# Nanobody substitutions against an AIG2-like protein

A helical glutamine, whose amide can both donate and accept hydrogen bonds, lies among the loops and strands that form this binding site. The target is a gamma-glutamylcyclotransferase AIG2-like domain-containing protein from Flavobacteriaceae, and the binder is a 119-residue nanobody.

Target sequence: MPHLFTYGTLQDPYIQQQVFGRSLEGSPDVLNGFRISPEKIMGRYLVAEETNSTEDRIEGVVYELEQNELTKADQYEGAAYKKKKVGLKSGKTAWVYIRA

Starting binder: QLQLVESGGGLVQPGGSLRLSCEASGSVDSINPMAWYRQAPGKQRELVAWITSSGSAIYADSVKGRFTISRDNAKNTVYLQMNSLRPEDTAIYYCAANVLRSGKVRFHWGKGTPVTVSS

All structures and binding effects here are computed by a model, and none is measured. Numbering is sequential along each chain and follows no antibody scheme.

At the start, that glutamine, target Q11, meets binder W50 in CDR2 and N98 in CDR3. Elsewhere CDR2 lies along the target loop from K40 to L46, CDR3 crosses target P28, and the framework reaches target D12 and Y14. Each step makes substitutions in the parent sequence, meaning the best binder so far.

## Step 1: P33S + A57E + I58M

In CDR1, P33 only grazes target Q11. In CDR2, the A57 backbone hydrogen-bonds to target K40, and I58 rests against target K40, Y45 and L46. With these three substitutions, affinity will probably increase, and the variant becomes the parent sequence.

S33 now hydrogen-bonds to target Q11, E57 keeps the backbone bond, and M58 trades target K40 for T9. Binder N32, S56 and K104 gain contacts with target V61, I36 and E25, respectively. Both the new hydroxyl and the flexible methionine may help, but their effects are not separated.

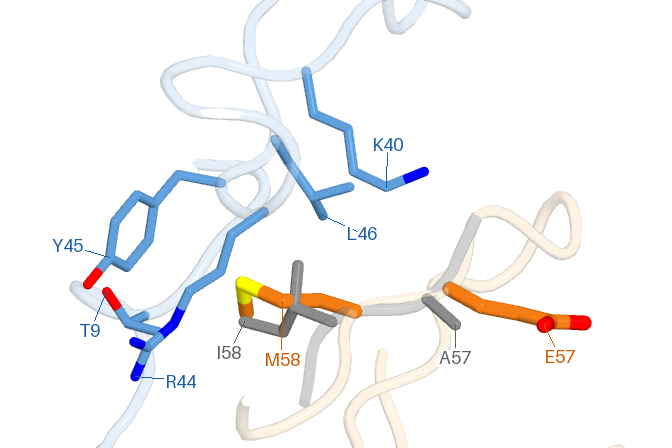
I58M and A57E beside target T9, K40, Y45 and L46, with old side chains gray, new ones orange and target residues blue. These views use one predicted model apiece and draw its polar contacts as dashes; the text counts only contacts that most of the models share.

## Step 2: N98R + L100I

In CDR3, N98 hydrogen-bonds to target Q11 and L100 leans on target P28. This variant may well bind far less tightly than the parent sequence, which is kept.

The model cannot place it reliably. Arginine may be too long to replace a small amide beside target Q11, although the pairing leaves the cause open.

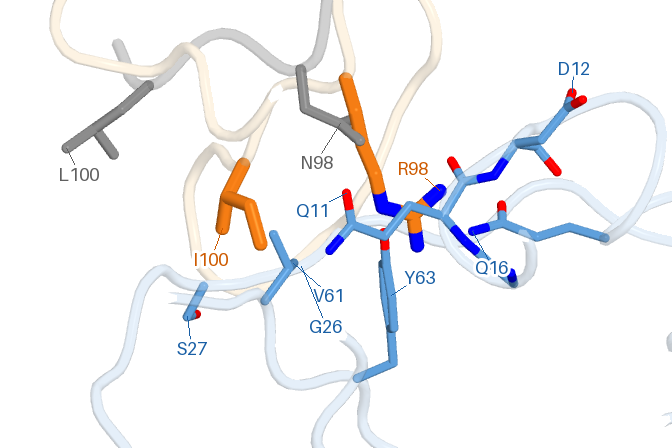
N98R and L100I overlaid on the parent's pose, near target Q11, V61 and Y63.

## Step 3: M58L

M58 in CDR2 fits against target T9, Y45 and L46. Leucine here likely makes a poorer binder than the parent sequence, so methionine stays.

L58 only skims target T9, R44 and L46. Binder S56 picks up target L46, but N32, N98 and W109 lose their respective contacts with target V61, Q11 and P13. Both side chains are hydrophobic, so shape probably matters: the shorter, branched leucine seems unable to reach as methionine does.

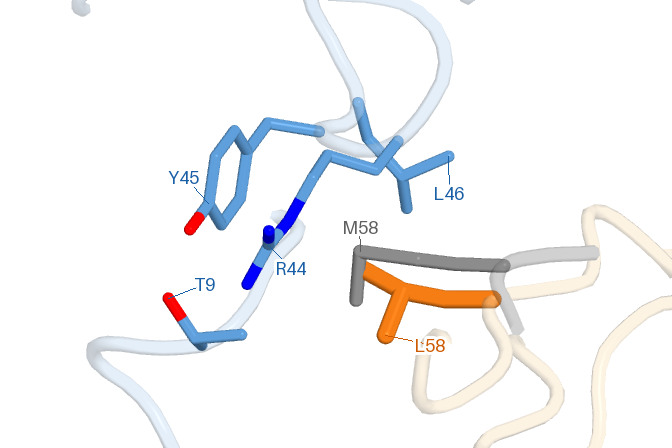
M58L among target T9, R44, Y45 and L46.

## Step 4: V105I + R106N + F107V

In CDR3, V105 pairs its backbone with target G26 and nestles against target S27, P28 and V61. R106 forms a salt bridge with target E25, and F107 covers target D12 and P13. Should the binder carry all three substitutions, its affinity is expected to fall sharply, so they are set aside.

No dependable complex emerges. Losing a charge and an aromatic ring while enlarging a closely surrounded valine offers several possible causes.

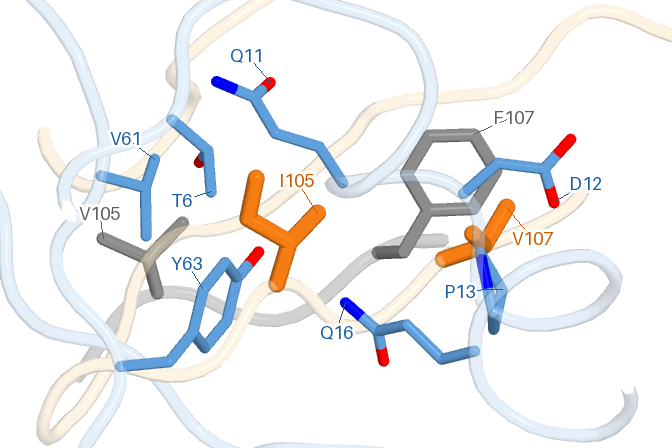
V105I and F107V on the parent's pose, with target D12, P13, V61 and Y63.

## Step 5: M58Y

Tyrosine replaces the CDR2 methionine that contacts target T9, Y45 and L46. The predicted grip on the target loosens greatly, and the parent sequence stands.

The binding geometry is uncertain, but a broad, rigid ring plausibly cannot fit where a slender chain does. Together with leucine, this suggests that greasy bulk alone is insufficient here.

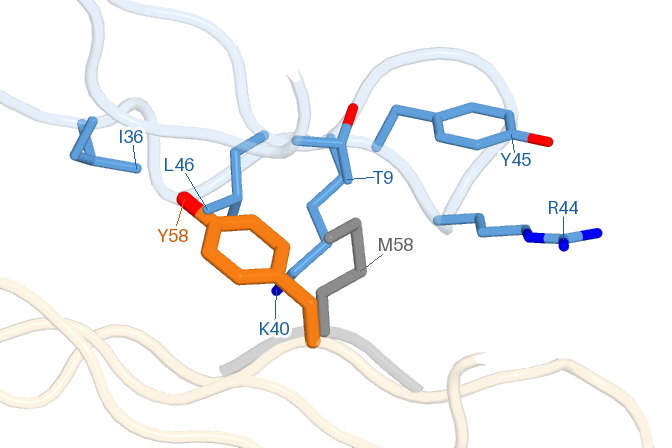
M58Y superimposed on the parent's pose, beside target T9, K40, Y45 and L46.

## Step 6: E57A

E57 in CDR2 bonds to target K40 through its backbone. With the parent sequence as the baseline, returning to alanine raises predicted affinity, and A57 is carried forward.

The backbone bond survives, and binder Y59 adds one to target R44. Glutamate's charge is evidently unnecessary, and alanine may let this stretch settle better. Step 1 therefore seems to succeed despite A57E, showing how a favorable group can hide an unfavorable member.

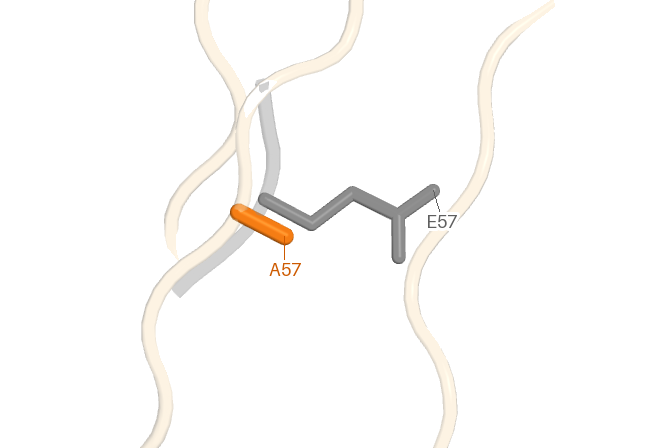
E57A, with no target residue near enough to be drawn.

## Step 7: K104Y

K104 in CDR3 lies against target E25 and forms a salt bridge with it. In the event of K104Y, affinity will probably stay about the same, and the parent sequence keeps lysine.

Y104 just brushes target G26, and the bond from binder Y59 to target R44 disappears. The salt bridge appears to contribute little, perhaps because water competes well for both charges.

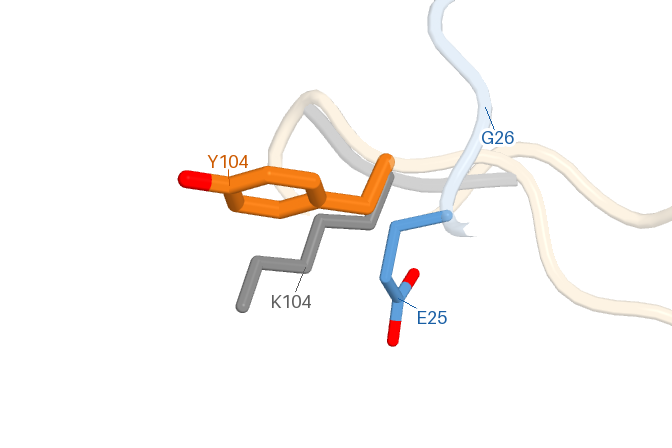
K104Y next to target E25 and G26.

## Step 8: S33R + L100Y + F107M

S33 hydrogen-bonds to target Q11, while L100 and F107 sit on target prolines P28 and P13. Taken together, these substitutions may well weaken binding severely, and none is kept.

The model finds no convincing arrangement. Arginine could crowd target Q11, and methionine lacks a flat face to lay against proline, but no single substitution can be blamed.

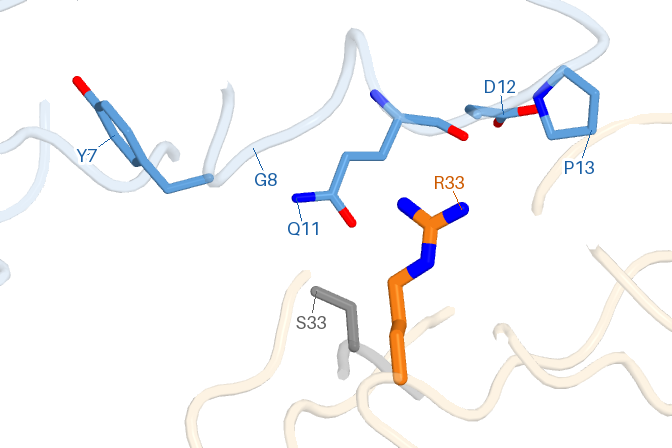
S33R near target Y7, G8, Q11 and D12.

## Step 9: N32L + M58I

N32 in CDR1 hydrogen-bonds to target Q11 and the E59 backbone, and touches target G60 and V61. M58 contacts target T9, Y45 and L46. The pair likely makes a much poorer binder than the parent sequence and is dropped.

L32 has only glancing contact with target P28 and V61, while I58 meets target K40 and L46. Binder W50 loses target G8, and Y59 loses its bond to target R44. Leucine cannot replace the amide's hydrogen bonds, and branching at 58 may add to the cost.

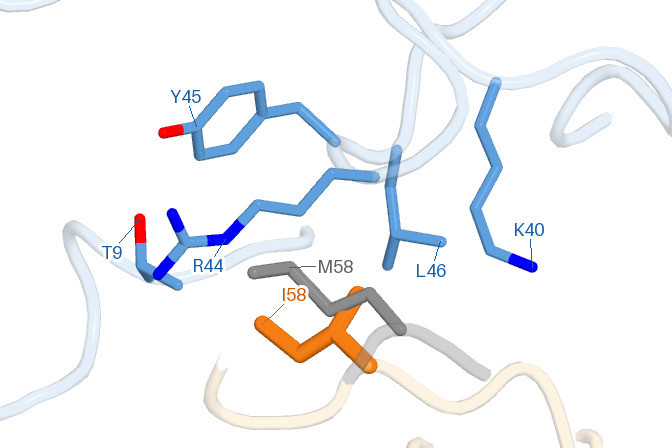
M58I with target T9, K40, Y45 and L46.

## Step 10: S33P + S56D + V105E

S33 bonds to target Q11, S56 in CDR2 touches target I36, and V105 sits against target G26 to P28 and V61. Should the binder carry this set, its computed affinity will fall steeply, so the parent sequence is unchanged.

Without a trustworthy structure, only chemistry offers clues. Proline removes a hydroxyl, and the acidic side chains would face largely nonpolar surfaces, where shedding water is costly.

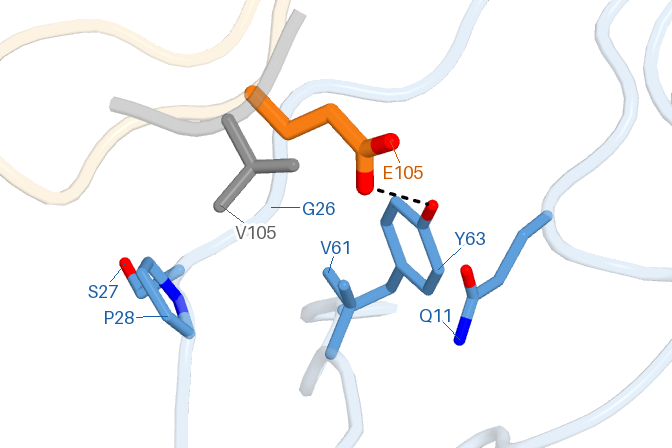
V105E beside target G26, S27, P28 and V61.

## Step 11: W50P + S53R

In CDR2, W50 spreads over target G8, T9 and Q11, and S53 hydrogen-bonds to target E59. The modelled grip loosens drastically, and the variant is discarded.

Its placement is unresolved. Proline removes a broad aromatic surface and may distort the binder's strand, though arginine could also contribute.

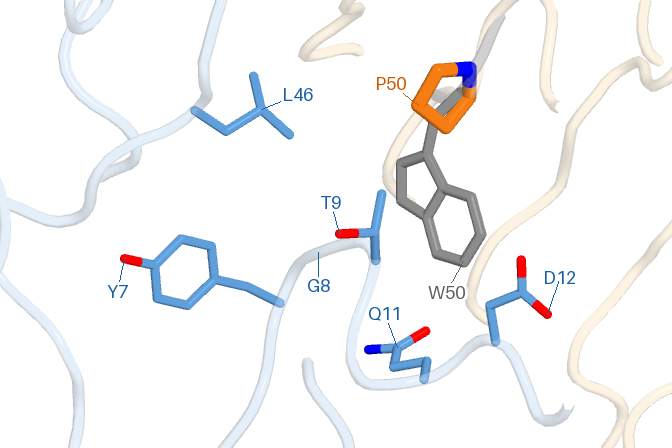
W50P laid over the parent's pose, with target G8, T9, Q11 and D12.

## Step 12: S56W + V105I

S56 contacts target I36, and V105 occupies the patch formed by target G26 to P28 and V61. Relative to the parent sequence, enlarging both greatly lowers predicted affinity, and neither is retained.

W56 reaches target I36, P38 and L46, and I105 keeps most of valine's contacts. However, binder N32 loses its hydrogen bonds and W50 loses target G8. The extra bulk may shift the binder, buying local contact at the expense of better interactions elsewhere.

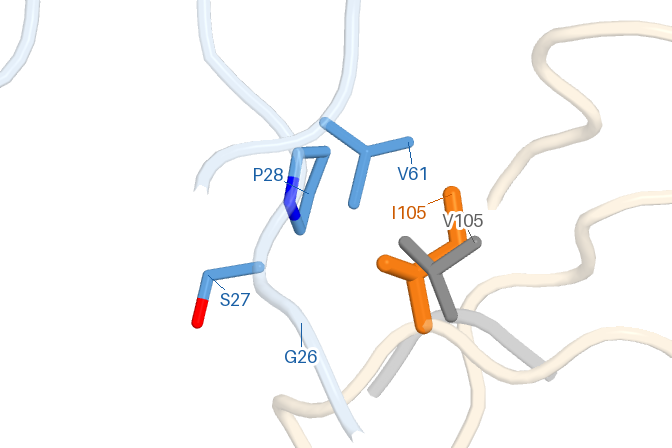
V105I against target G26, S27, P28 and V61.

## Step 13: W50S + Y59D

W50 covers target G8, T9 and Q11, while Y59, also in CDR2, bonds through its backbone to target R44. With both replaced, affinity will probably decrease a great deal, so the parent sequence remains.

The model settles on no reliable complex. Both variants lacking W50 fare badly, which suggests that its ring matters, although each carries a second substitution.

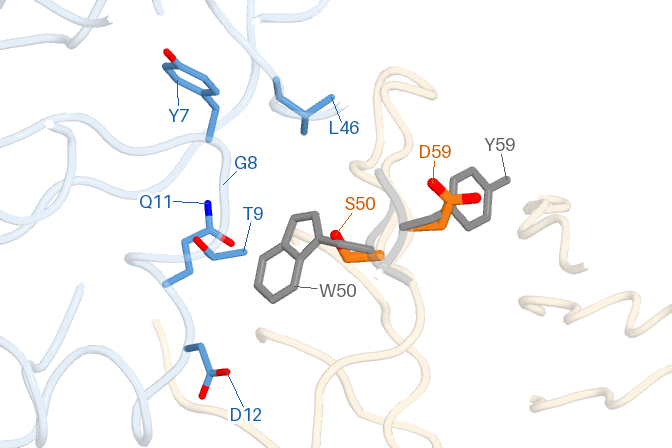
W50S and Y59D placed on the parent's pose, near target G8, T9, Q11 and L46.

## Step 14: N32R + L100I

N32 bonds to target Q11 and the E59 backbone, and L100 rests on target P28. This variant may well bind about as tightly as the parent sequence, which stays in place.

R32 forms a salt bridge with target E59 and a hydrogen bond to the target G60 backbone. I100 still meets target P28, while binder K104 no longer rests against target E25. Arginine seems to exchange one polar network for another. The tolerance of isoleucine here also points toward N98R as the likelier problem in step 2.

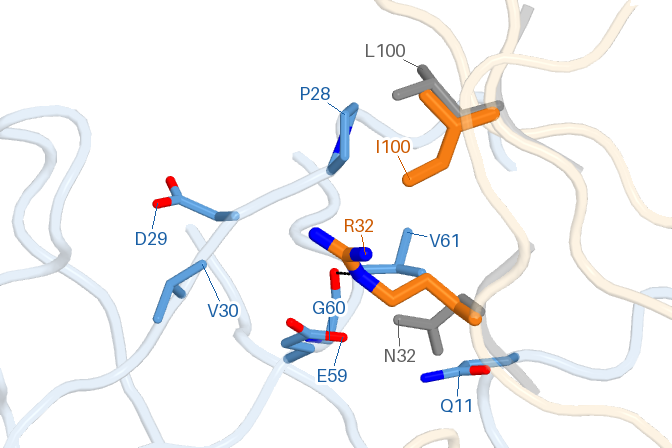
N32R and L100I with target Q11, P28, E59 and G60.

## Step 15: S56T

S56 in CDR2 touches target I36, and threonine adds a methyl group. The result is likely a poorer binder than the parent sequence, so serine stays.

T56 touches the same residue, so the contacts do not explain the decline. Branching near the backbone may suit this loop less well.

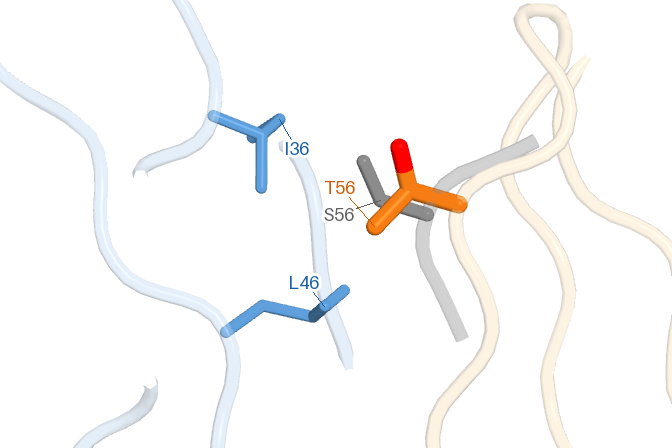
S56T beside target I36 and L46.

## Step 16: S54G + L100F

S54 in CDR2 has no persistent target contact, and L100 in CDR3 lies on target P28. Should the binder carry both substitutions, its affinity is predicted to rise, and this becomes the parent sequence.

G54 likewise makes no lasting contact, F100 stays on target P28, and binder K104 loses its close fit with target E25. These contacts offer no clear explanation. Glycine might ease a turn, or the ring might suit proline.

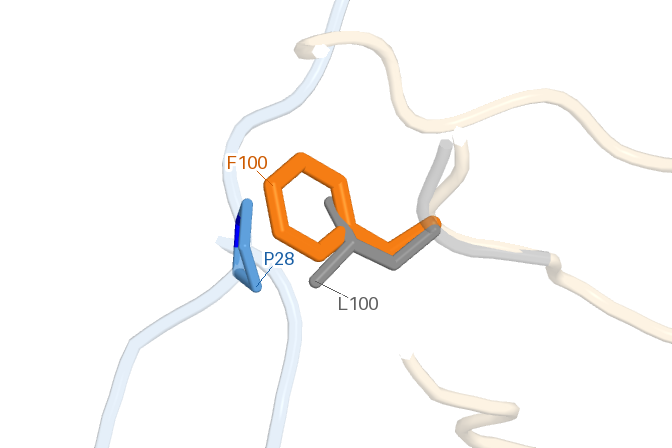
L100F against target P28.

## Step 17: N32Y + S53K

N32 hydrogen-bonds to target Q11 and the E59 backbone, and S53 also bonds to target E59. The variant's predicted grip loosens, and it is not carried forward.

Y32 lies against target P28 and E59 to V61 without the amide's hydrogen bonds. K53 forms a salt bridge with target E59, and binder K104 again rests on target E25. The gains apparently fail to repay the lost bonds.

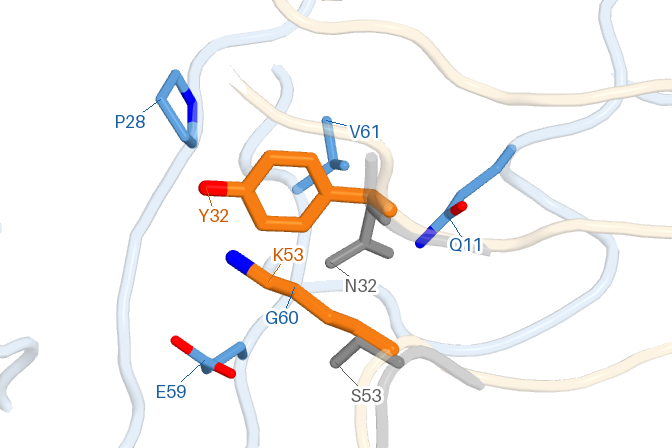
N32Y and S53K near target Q11, P28, E59 and V61.

## Step 18: F100I

F100 in CDR3 sits on target P28. Against the parent sequence, isoleucine keeps predicted affinity near baseline, and phenylalanine is retained.

I100 contacts the same proline, so an aromatic ring seems unnecessary. This hints that S54G contributes in step 16, although it is never tested alone.

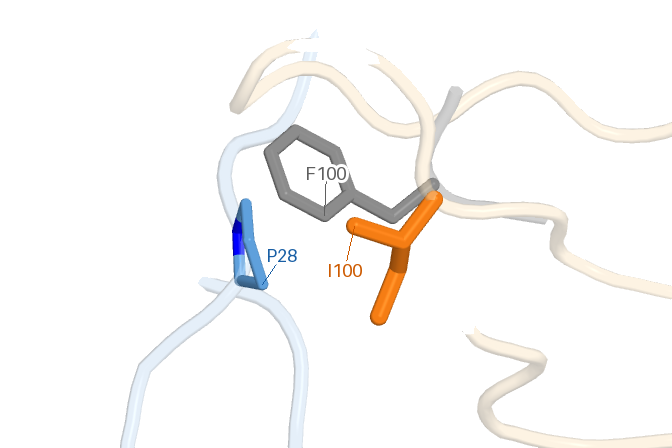
F100I beside target P28.

## The highest-ranked design

The design from step 16 ranks best and is predicted to bind far better than the start, with a confidently modelled interface. It carries P33S + S54G + I58M + L100F.

Final binder: QLQLVESGGGLVQPGGSLRLSCEASGSVDSINSMAWYRQAPGKQRELVAWITSGGSAMYADSVKGRFTISRDNAKNTVYLQMNSLRPEDTAIYYCAANVFRSGKVRFHWGKGTPVTVSS

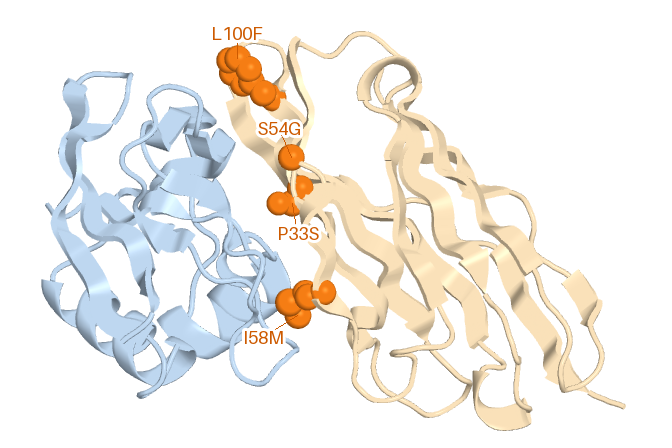
The whole final complex, with the target pale blue, the binder pale orange and side chains that differ from the start as orange spheres.

## What this target wants from a binder

The predictions favor compact hydrogen-bonding side chains around target Q11, supplied by binder N32, S33 and N98, with the broad W50 ring alongside. Arginine appears tolerable at 32, where it reaches target E59, whereas variants containing arginine at 33 or 98, or leucine or tyrosine at 32, rank lower.

In CDR2, single substitutions give the clearest preferences: alanine over glutamate at 57, serine over threonine at 56, and flexible methionine over leucine or tyrosine at 58, against target Y45 and L46. Glycine at 54 may help. In CDR3, either phenylalanine or isoleucine at 100 suits target P28, and the charge at 104 seems dispensable. Framework residues Y37, R45 and D61 add polar contacts with target D12 and R44, but remain untested.

On the weaker evidence of combined substitutions, the predictions also favor keeping binder W50, V105 and F107, and avoiding added bulk or negative charge at 56 and 105.